# Reviewing a minibinder against a bulb-type lectin domain

This site asks a binder to cover exposed aliphatic and aromatic side chains on a set of strands while also accommodating the hydroxyls, backbone groups and charges of the adjoining loops. The target is a bulb-type lectin domain-containing protein from Polyangiaceae, and the binder has 92 residues. Every structure and outcome here comes from computation, not from an assay.

Target sequence: MRQTLCFAIAAAGLMSFASIAEAKDRLGPDEVLNKGDSLTSNNGVYSLVCQQDGNLVLYIKGGSRALWASRTDGKAITGCIMQGDGNLVLYAYSGRAVWATGTHGHPGAYLVVQDDGNVVIYSLEGKALWATGTHH

Starting binder: QKKKKLEKEEEKEEKEARKKMKKAIKFLKKNGFSKEFIRSFKKMGKDDVLFFALLNFLTKLISGEKTSPPPKNFPGISPDDYEKLKKLVEKQ

A model of the two together, with the target as the first chain:
């Protein structure tokens, strides 16, 4: 958004840092969650972590309890990607897909970590295509 | 024990990736893709999941396996490069 660029210039860097430091609750098309990085729900309670051990894990309250996992620990992954085709994929160092949601064929789909504890892939039209089923 | 297993898995996968990368670069050159795109693809590091997504896509495209349209946000990909990839996918 143009307002973000105005922040970067007008705020002499401070507002830019504040904008960059804000937690993300979602991945849009072709956005990446690098190993060690996480998405966090807006209420701060739930975090989806792309782990160094190859597991994609949903935690509650700062990672004290796992609510869901891809169960790919011990696999050598390069990171996690929300592809522009709507598929969420964990790729190996060969380019082999280690795990995926299988939600290809939905251009513009996006991944959300919700305040209710569910993690959902929505189509561009707002239809739920996939979920962890971890809502409260 | 898990750390050594993960390192062995990574090494095996990297050997396979080098073979796929060689084929992908040859394919891109043969089909007249831009030097910037090819250069960017060659420079992508092993910790960049975008590289491995592109490698998966190109491997499927070369083998004739059905694949989704490529991601638009790869470094160095021009609109012309992207449209060439889309046309090649459509011909499968």
């Amino acid at each position: 958004m143009r307002q973000t660029l105005c922040f970067a210039i007008a705020a002499a860097g401070l507002m830019s840092f504040a904008s960059i430091a804000e937690a993300k609750d979602r991945l849009g098309p072709d956005e990446v969650l690098n190993k060690g990085d996480s998405l966090t729900s807006n209420n701060g309670v739930y975090s989806l972590v792309c782990q160094q051990d190859g597991n994609l894990v949903l935690y509650i309250k700062g990672g004290s309890r796992a609510l869901w996992a891809s169960r790919t620990d011990g696999k050598a992954i390069t990171g996690c990607i929300m592809q522009g085709d709507g598929n969420l994929v964990l790729y190996a160092y060969s380019g082999r897909a280690v795990w995926a949601t299988g939600t290809h064929g939905h251009p513009g789909a996006y991944l959300v970590v919700q305040d209710d504890g569910n993690v959902v892939i929505y189509s561009l039209e707002g239809k739920a295509l996939w979920a962890t089923g971890t809502h409260h | 024990q898990k750390k050594k297993k993960l390192e062995k898995e990574e090494e095996k996968e990297e050997k396979e990736a080098r073979k796929k990368m060689k084929k992908a670069i040859k394919f891109l050159k043969k089909n007249g893709f831009s030097k910037e795109f090819i250069r960017s693809f060659k420079k992508m590091g092993k910790d960049d999941v975008l590289f491995f997504a592109l490698l998966n896509f190109l491997t499927k495209l070369i083998s004739g396996e059905k694949t989704s349209p490529p991601p638009k946000n790869f470094p160095g990909i021009s609109p012309d490069d992207y449209e060439k990839l889309k046309k090649l996918v459509e011909k499968q």

The binder's helix 1 runs along the target loops bearing Ala76, Tyr93 and Ser94. Its helix 3 covers target strand residues including Val32, Thr78, Ile81 and Tyr91, while its loops reach target Asp30 and Asp85. Each variant is built on and compared with the reference, the best design so far. All mutations are in the binder.

## 1. Glu10→Trp

Glu10→Trp is predicted to harm binding. On helix 1, the glutamate rests against target Tyr93. The indole keeps that contact and adds target Ala76, but binder Glu14 loses its contact with the tyrosine, suggesting that the large ring crowds its neighbour.

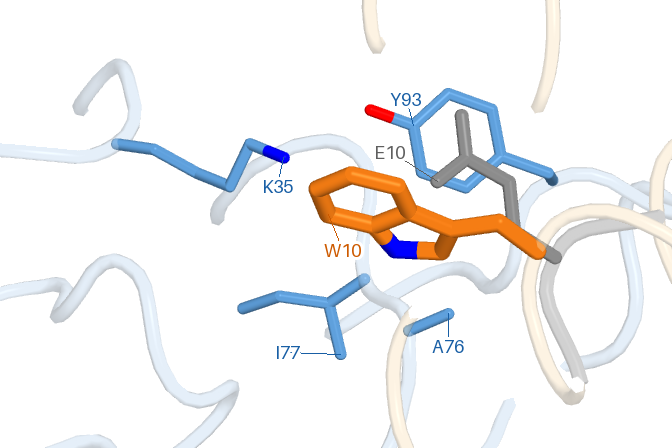
Glu10→Trp near target Ala76 and Tyr93, with the old side chain gray, the new one orange and target residues blue. Dashes in these pictures mark polar contacts in a single prediction; the description keeps to bonds found in a majority of the models.

## 2. Glu14→Asp/Lys20→Gln

This variant's predicted affinity falls below the reference. The shorter aspartate only grazes target Tyr93, and glutamine loses the lysine's hydrogen bond to the target Ser94 backbone. Both helix 1 positions may need reach, though their effects cannot be separated.

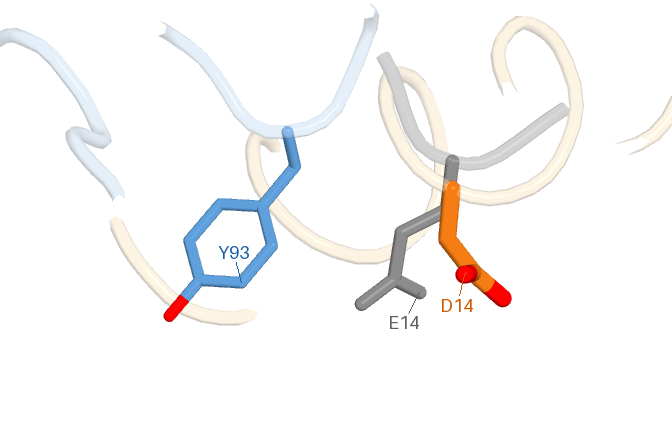
Glu14→Asp beside target Tyr93.

## 3. Leu50→Lys

The computed verdict on Leu50→Lys is neutral. On helix 3, lysine lies against target Val32 as leucine does, presumably through its methylene chain. Binder Asn73 loses a hydrogen bond to the target Asp30 backbone at no evident cost.

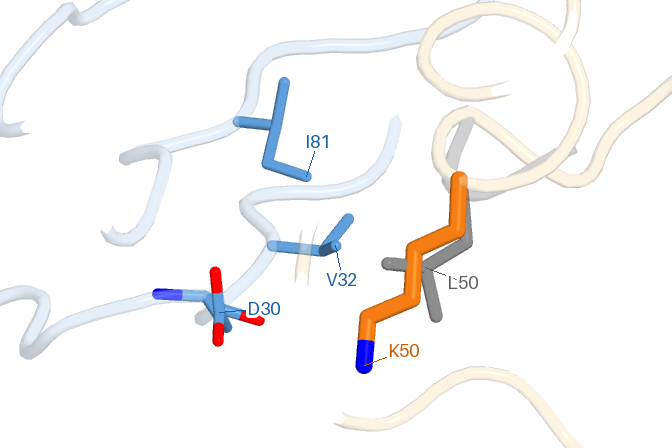
Leu50→Lys among target Asp30, Val32 and Ile81.

## 4. Glu13→Met

The Glu13→Met variant is expected to bind less avidly than the reference. Methionine still covers target Ala92, Tyr93 and Ser94, but gives up hydrogen bonding to Ser94 and a salt bridge to target Arg96. Binder Glu16 picks up the arginine, while binder Glu14 leaves the tyrosine. A nonpolar side chain seems poorly suited to this polar loop.

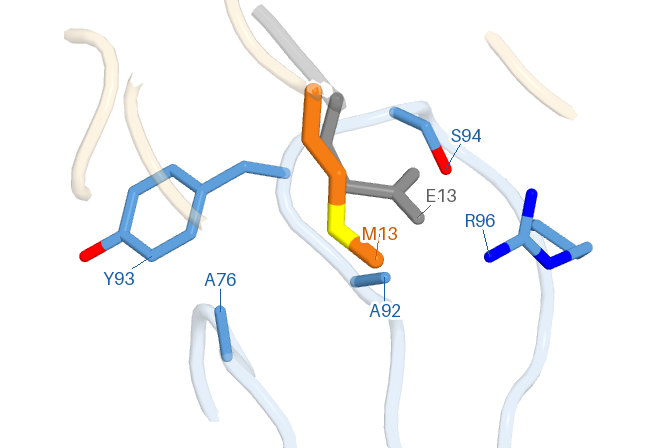
Glu13→Met with target Ala92, Tyr93, Ser94 and Arg96.

## 5. Leu6→Tyr/Lys20→Tyr

For modelled binding, this pair is harmful. Tyr6 trades leucine's contacts with target Lys75 and Ala76 for target Asp53. Tyr20 merely brushes target Ser94, without the lysine's hydrogen bond. Either mutation could loosen helix 1.

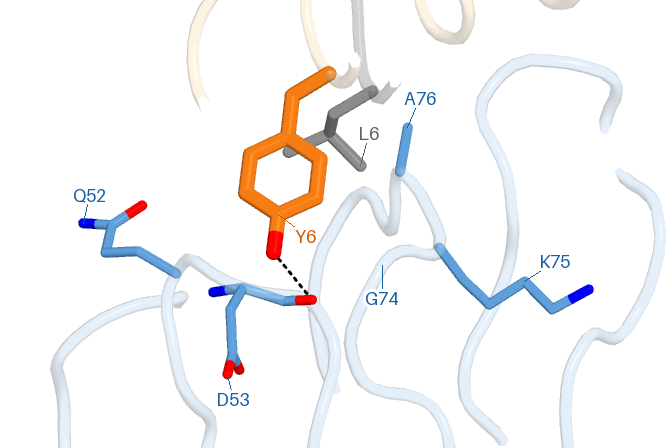
Leu6→Tyr near target Asp53, Gly74, Lys75 and Ala76.

## 6. Ala17→Trp

With Ala17→Trp, predicted affinity sinks far below the reference. Alanine sits against target Ser94, whereas tryptophan lies on target Tyr93, which loses both its contact with binder Glu14 and its hydrogen bond to binder Asp47. The helix probably passes too close to the loop to admit an indole.

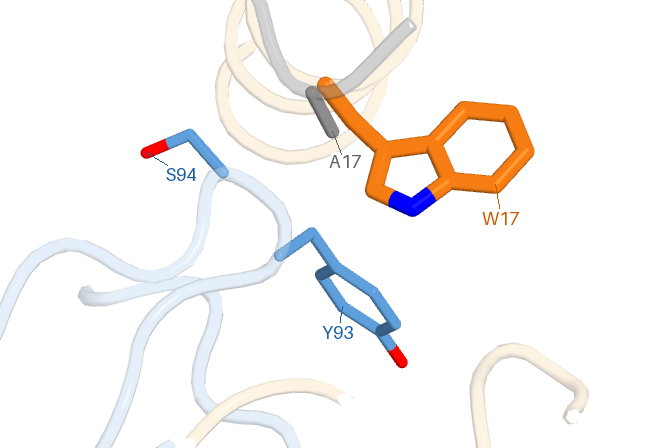
Ala17→Trp beside target Tyr93 and Ser94.

## 7. Ala53→Arg

Ala53→Arg is computed to be inconsequential. Arginine keeps this helix 3 position on target Tyr91 and extends to target Gln83. That gain may be offset nearby, where binder Asp47, Val49 and Leu50 lose interactions with target Tyr93, Tyr91 and Val32, respectively.

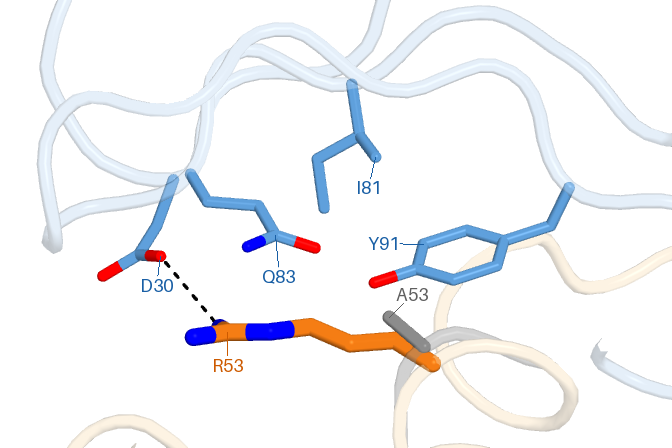
Ala53→Arg with target Ile81, Gln83 and Tyr91.

## 8. Leu50→Ser

The Leu50→Ser variant is expected to bind about as well as the reference. Serine scarcely reaches target Val32, leucine's partner, while binder Val49 gains target Cys80. With lysine also tolerated, position 50 appears not to need a hydrophobic residue.

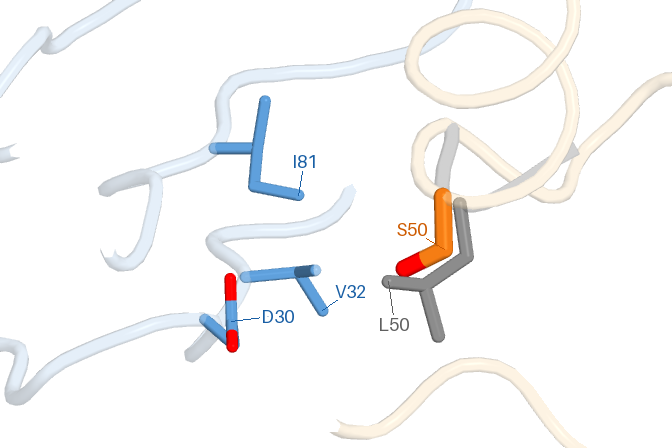
Leu50→Ser near target Asp30, Val32 and Ile81.

## 9. Glu13→Ala/Val49→Met

Together, these mutations are predicted to be very harmful. The complex cannot be modelled reliably, so the new contacts are unknown. Alanine removes the carboxylate that engages target Ser94 and Arg96. Methionine replaces a compact valine nestled among target Val32, Thr78, Gly79, Ile81 and Tyr91. Both helices are altered at once, and neither mutation can be blamed alone.

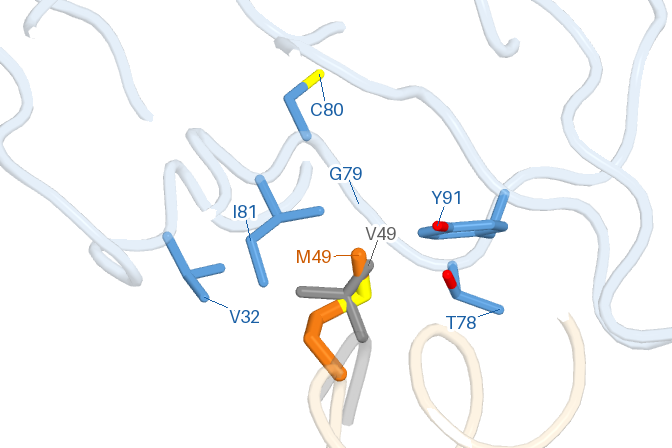
Val49→Met with target Val32, Thr78, Gly79, Ile81 and Tyr91.

## 10. Glu13→Asp/Glu16→Asp

This variant's computed affinity stays level with the reference. Both aspartates still touch target Ser94, although Asp13 lacks the glutamate's hydrogen bonds and its salt bridge to target Arg96. Methionine loses those too and fares worse, so charge or polarity at position 13 may matter more than any particular bond.

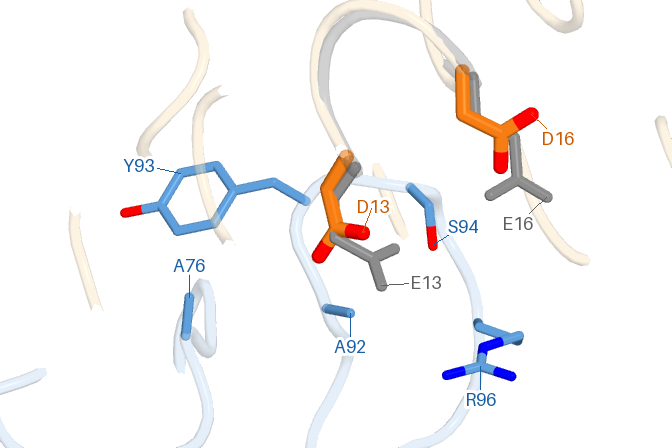
Glu13→Asp/Glu16→Asp along target Tyr93, Ser94 and Arg96.

## 11. Glu10→Ile

The computed verdict on Glu10→Ile is beneficial, and this variant replaces the starting design as the reference. Isoleucine spans target Ala76 and Tyr93, where glutamate meets only the tyrosine. Binder Glu13 shifts its hydrogen bonding from target Ser94 to the Tyr93 backbone. Tryptophan reaches the same partners, but isoleucine does so without dislodging binder Glu14. A compact hydrocarbon plausibly fits best between the target's methyl group and aromatic ring.

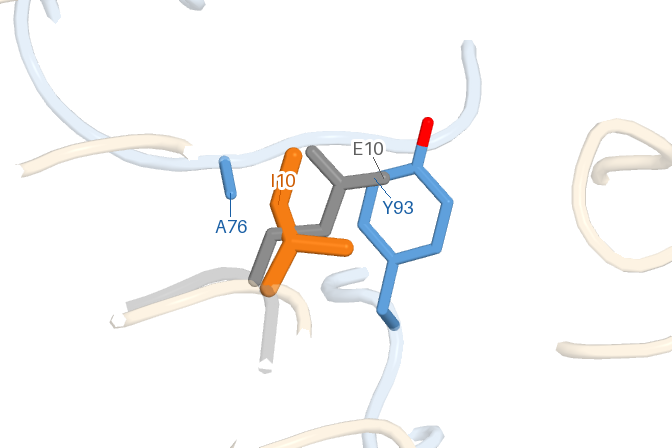
Glu10→Ile with target Ala76 and Tyr93.

## 12. Ala53→Tyr

Ala53→Tyr makes little difference to predicted binding. Like arginine, tyrosine retains target Tyr91 and adds Gln83, while binder Val49, Leu50 and Phe52 each give up some packing. Bulk here seems to redistribute contact without improving it.

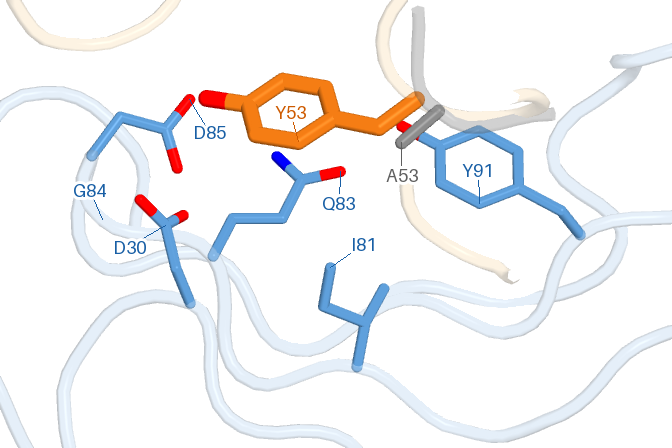
Ala53→Tyr near target Ile81, Gln83 and Tyr91.

## 13. Ile10→Leu/Ser68→Lys

This variant is expected to bind far less avidly than the reference. Leucine keeps target Tyr93 but misses Ala76, and binder Glu14 again leaves the tyrosine. In a binder loop, Lys68 retains serine's contact with target Asp85 and adds target His104. Isoleucine's branching close to the backbone may be important, but the lysine could also be responsible.

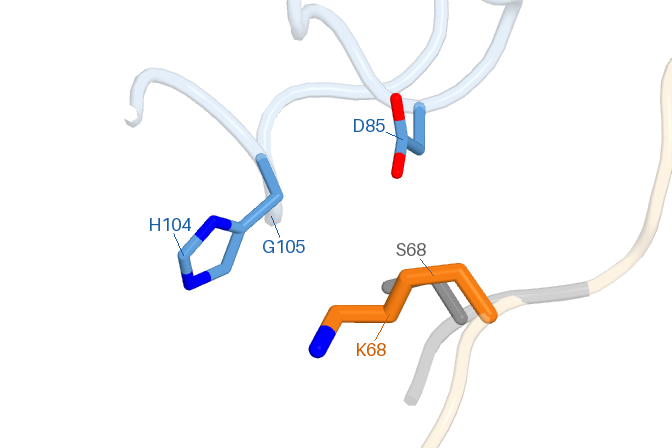
Ser68→Lys beside target Asp85, His104 and Gly105.

## 14. Leu6→Met/Ala53→Ile

Predicted affinity drops far below the reference with this pair. Methionine adds target Asp53, Gly74 and Lys75 to leucine's Ala76 contact, and isoleucine adds target Ile81 and Gln83. Binder Val49, however, loses target Gly79 and Tyr91. The valine may be unseated, but it also leaves that tyrosine in neutral variants, so the contacts do not fully explain the drop.

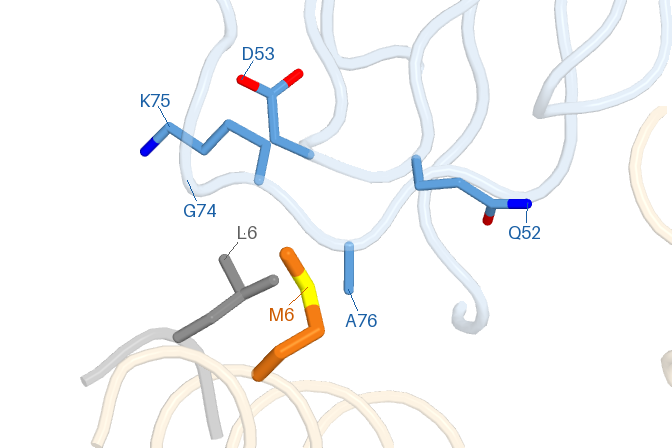
Leu6→Met among target Asp53, Gly74, Lys75 and Ala76.

## 15. Glu13→Asp/Phe52→Thr

This pair is computed to be strongly beneficial, and both mutations join Ile10 in the reference. Threonine preserves phenylalanine's contacts with target Thr78, Tyr91, Tyr93 and Gly95, and adds a hydrogen bond to Thr78. Asp13 stays on target Tyr93 and Ser94 but loses the glutamate's hydrogen bond and salt bridge. Binder Glu9 gains a hydrogen bond to the target Ala76 backbone, and binder Asp47 settles against target Tyr93.

Threonine's methyl and hydroxyl suit a partly aromatic, partly polar surface, and smaller side chains may let the helices seat better. Asp13 appears earlier in a neutral pair, which hints at a role for Thr52, but the gain belongs to the combination.

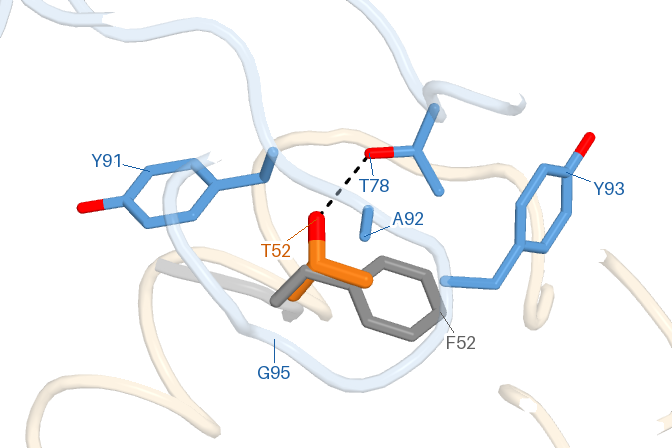
Phe52→Thr with target Thr78, Tyr91, Tyr93 and Gly95.

## 16. Thr52→Ala

The Thr52→Ala variant is expected to bind more weakly than the reference. Alanine keeps target Tyr91 and Tyr93 but loses Gly95 and Thr78, including the hydrogen bond. The newly gained contacts of binder Glu9 and Asp47 also disappear, and fresh hydrogen bonds from binder Asp13 to the target backbone do not compensate. Threonine evidently offers more than small size.

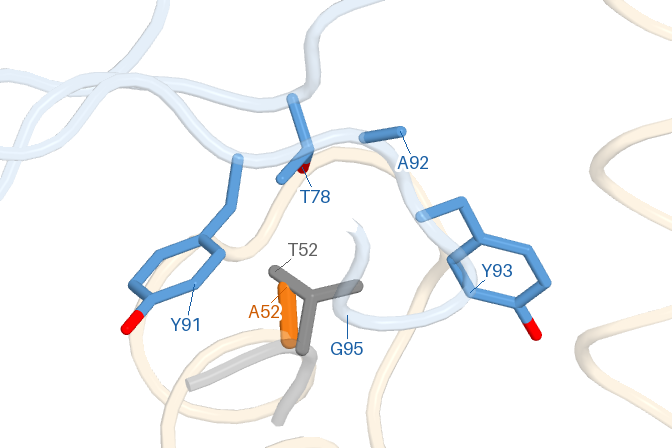
Thr52→Ala with target Thr78, Tyr91, Tyr93 and Gly95.

## 17. Glu16→Ile/Asp47→Gly

For modelled binding, this pair is inconsequential, and it is not carried forward. Isoleucine touches target Ser94 as glutamate does, while glycine gives up most of the aspartate's contact with target Tyr93. Neither carboxylate appears essential, although opposing effects could cancel.

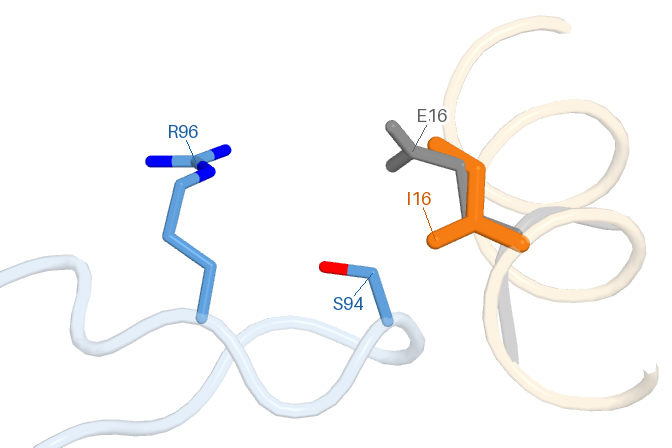
Glu16→Ile near target Ser94 and Arg96.

## The resulting design

The best design is variant 15, which carries Glu10→Ile/Glu13→Asp/Phe52→Thr and is predicted to bind far better than the starting binder.

Final binder: QKKKKLEKEIEKDEKEARKKMKKAIKFLKKNGFSKEFIRSFKKMGKDDVLFTALLNFLTKLISGEKTSPPPKNFPGISPDDYEKLKKLVEKQ

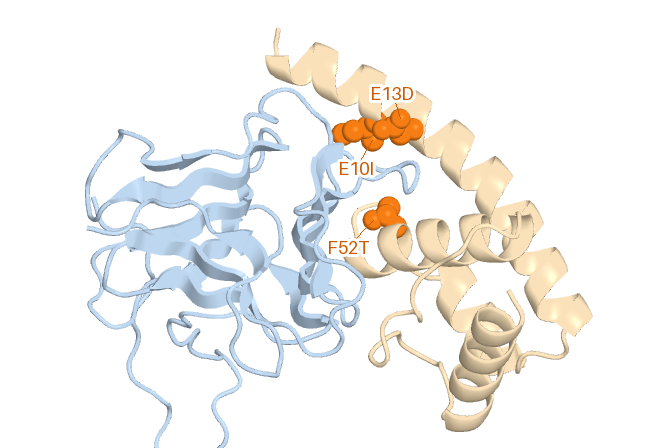
The final complex, with the target pale blue, the binder pale orange and the mutated side chains as orange spheres.

## What this target wants

The predictions favor a binder that flanks target Tyr93 with both helices. On helix 1, they favor isoleucine at position 10, bridging target Ala76 and Tyr93, an acidic residue at 13 and a small one at 17. Binder Glu14 is worth keeping, since every variant that weakens its contact with the tyrosine fares worse. On helix 3, they favor threonine at 52, which combines packing with a hydrogen bond to target Thr78.

Binder Leu6, Lys20, Val49 and Ser68 are also best retained, though the evidence comes only from paired mutations. Binder positions 16, 47 and 50 tolerate the changes tried, and position 53 accepts arginine or tyrosine without benefit.

The predictions argue against tryptophan at 10 or 17, methionine at 13 and alanine at 52. They also caution against adding bulk simply to reach more of the target, because larger side chains here repeatedly cost their neighbours existing contacts.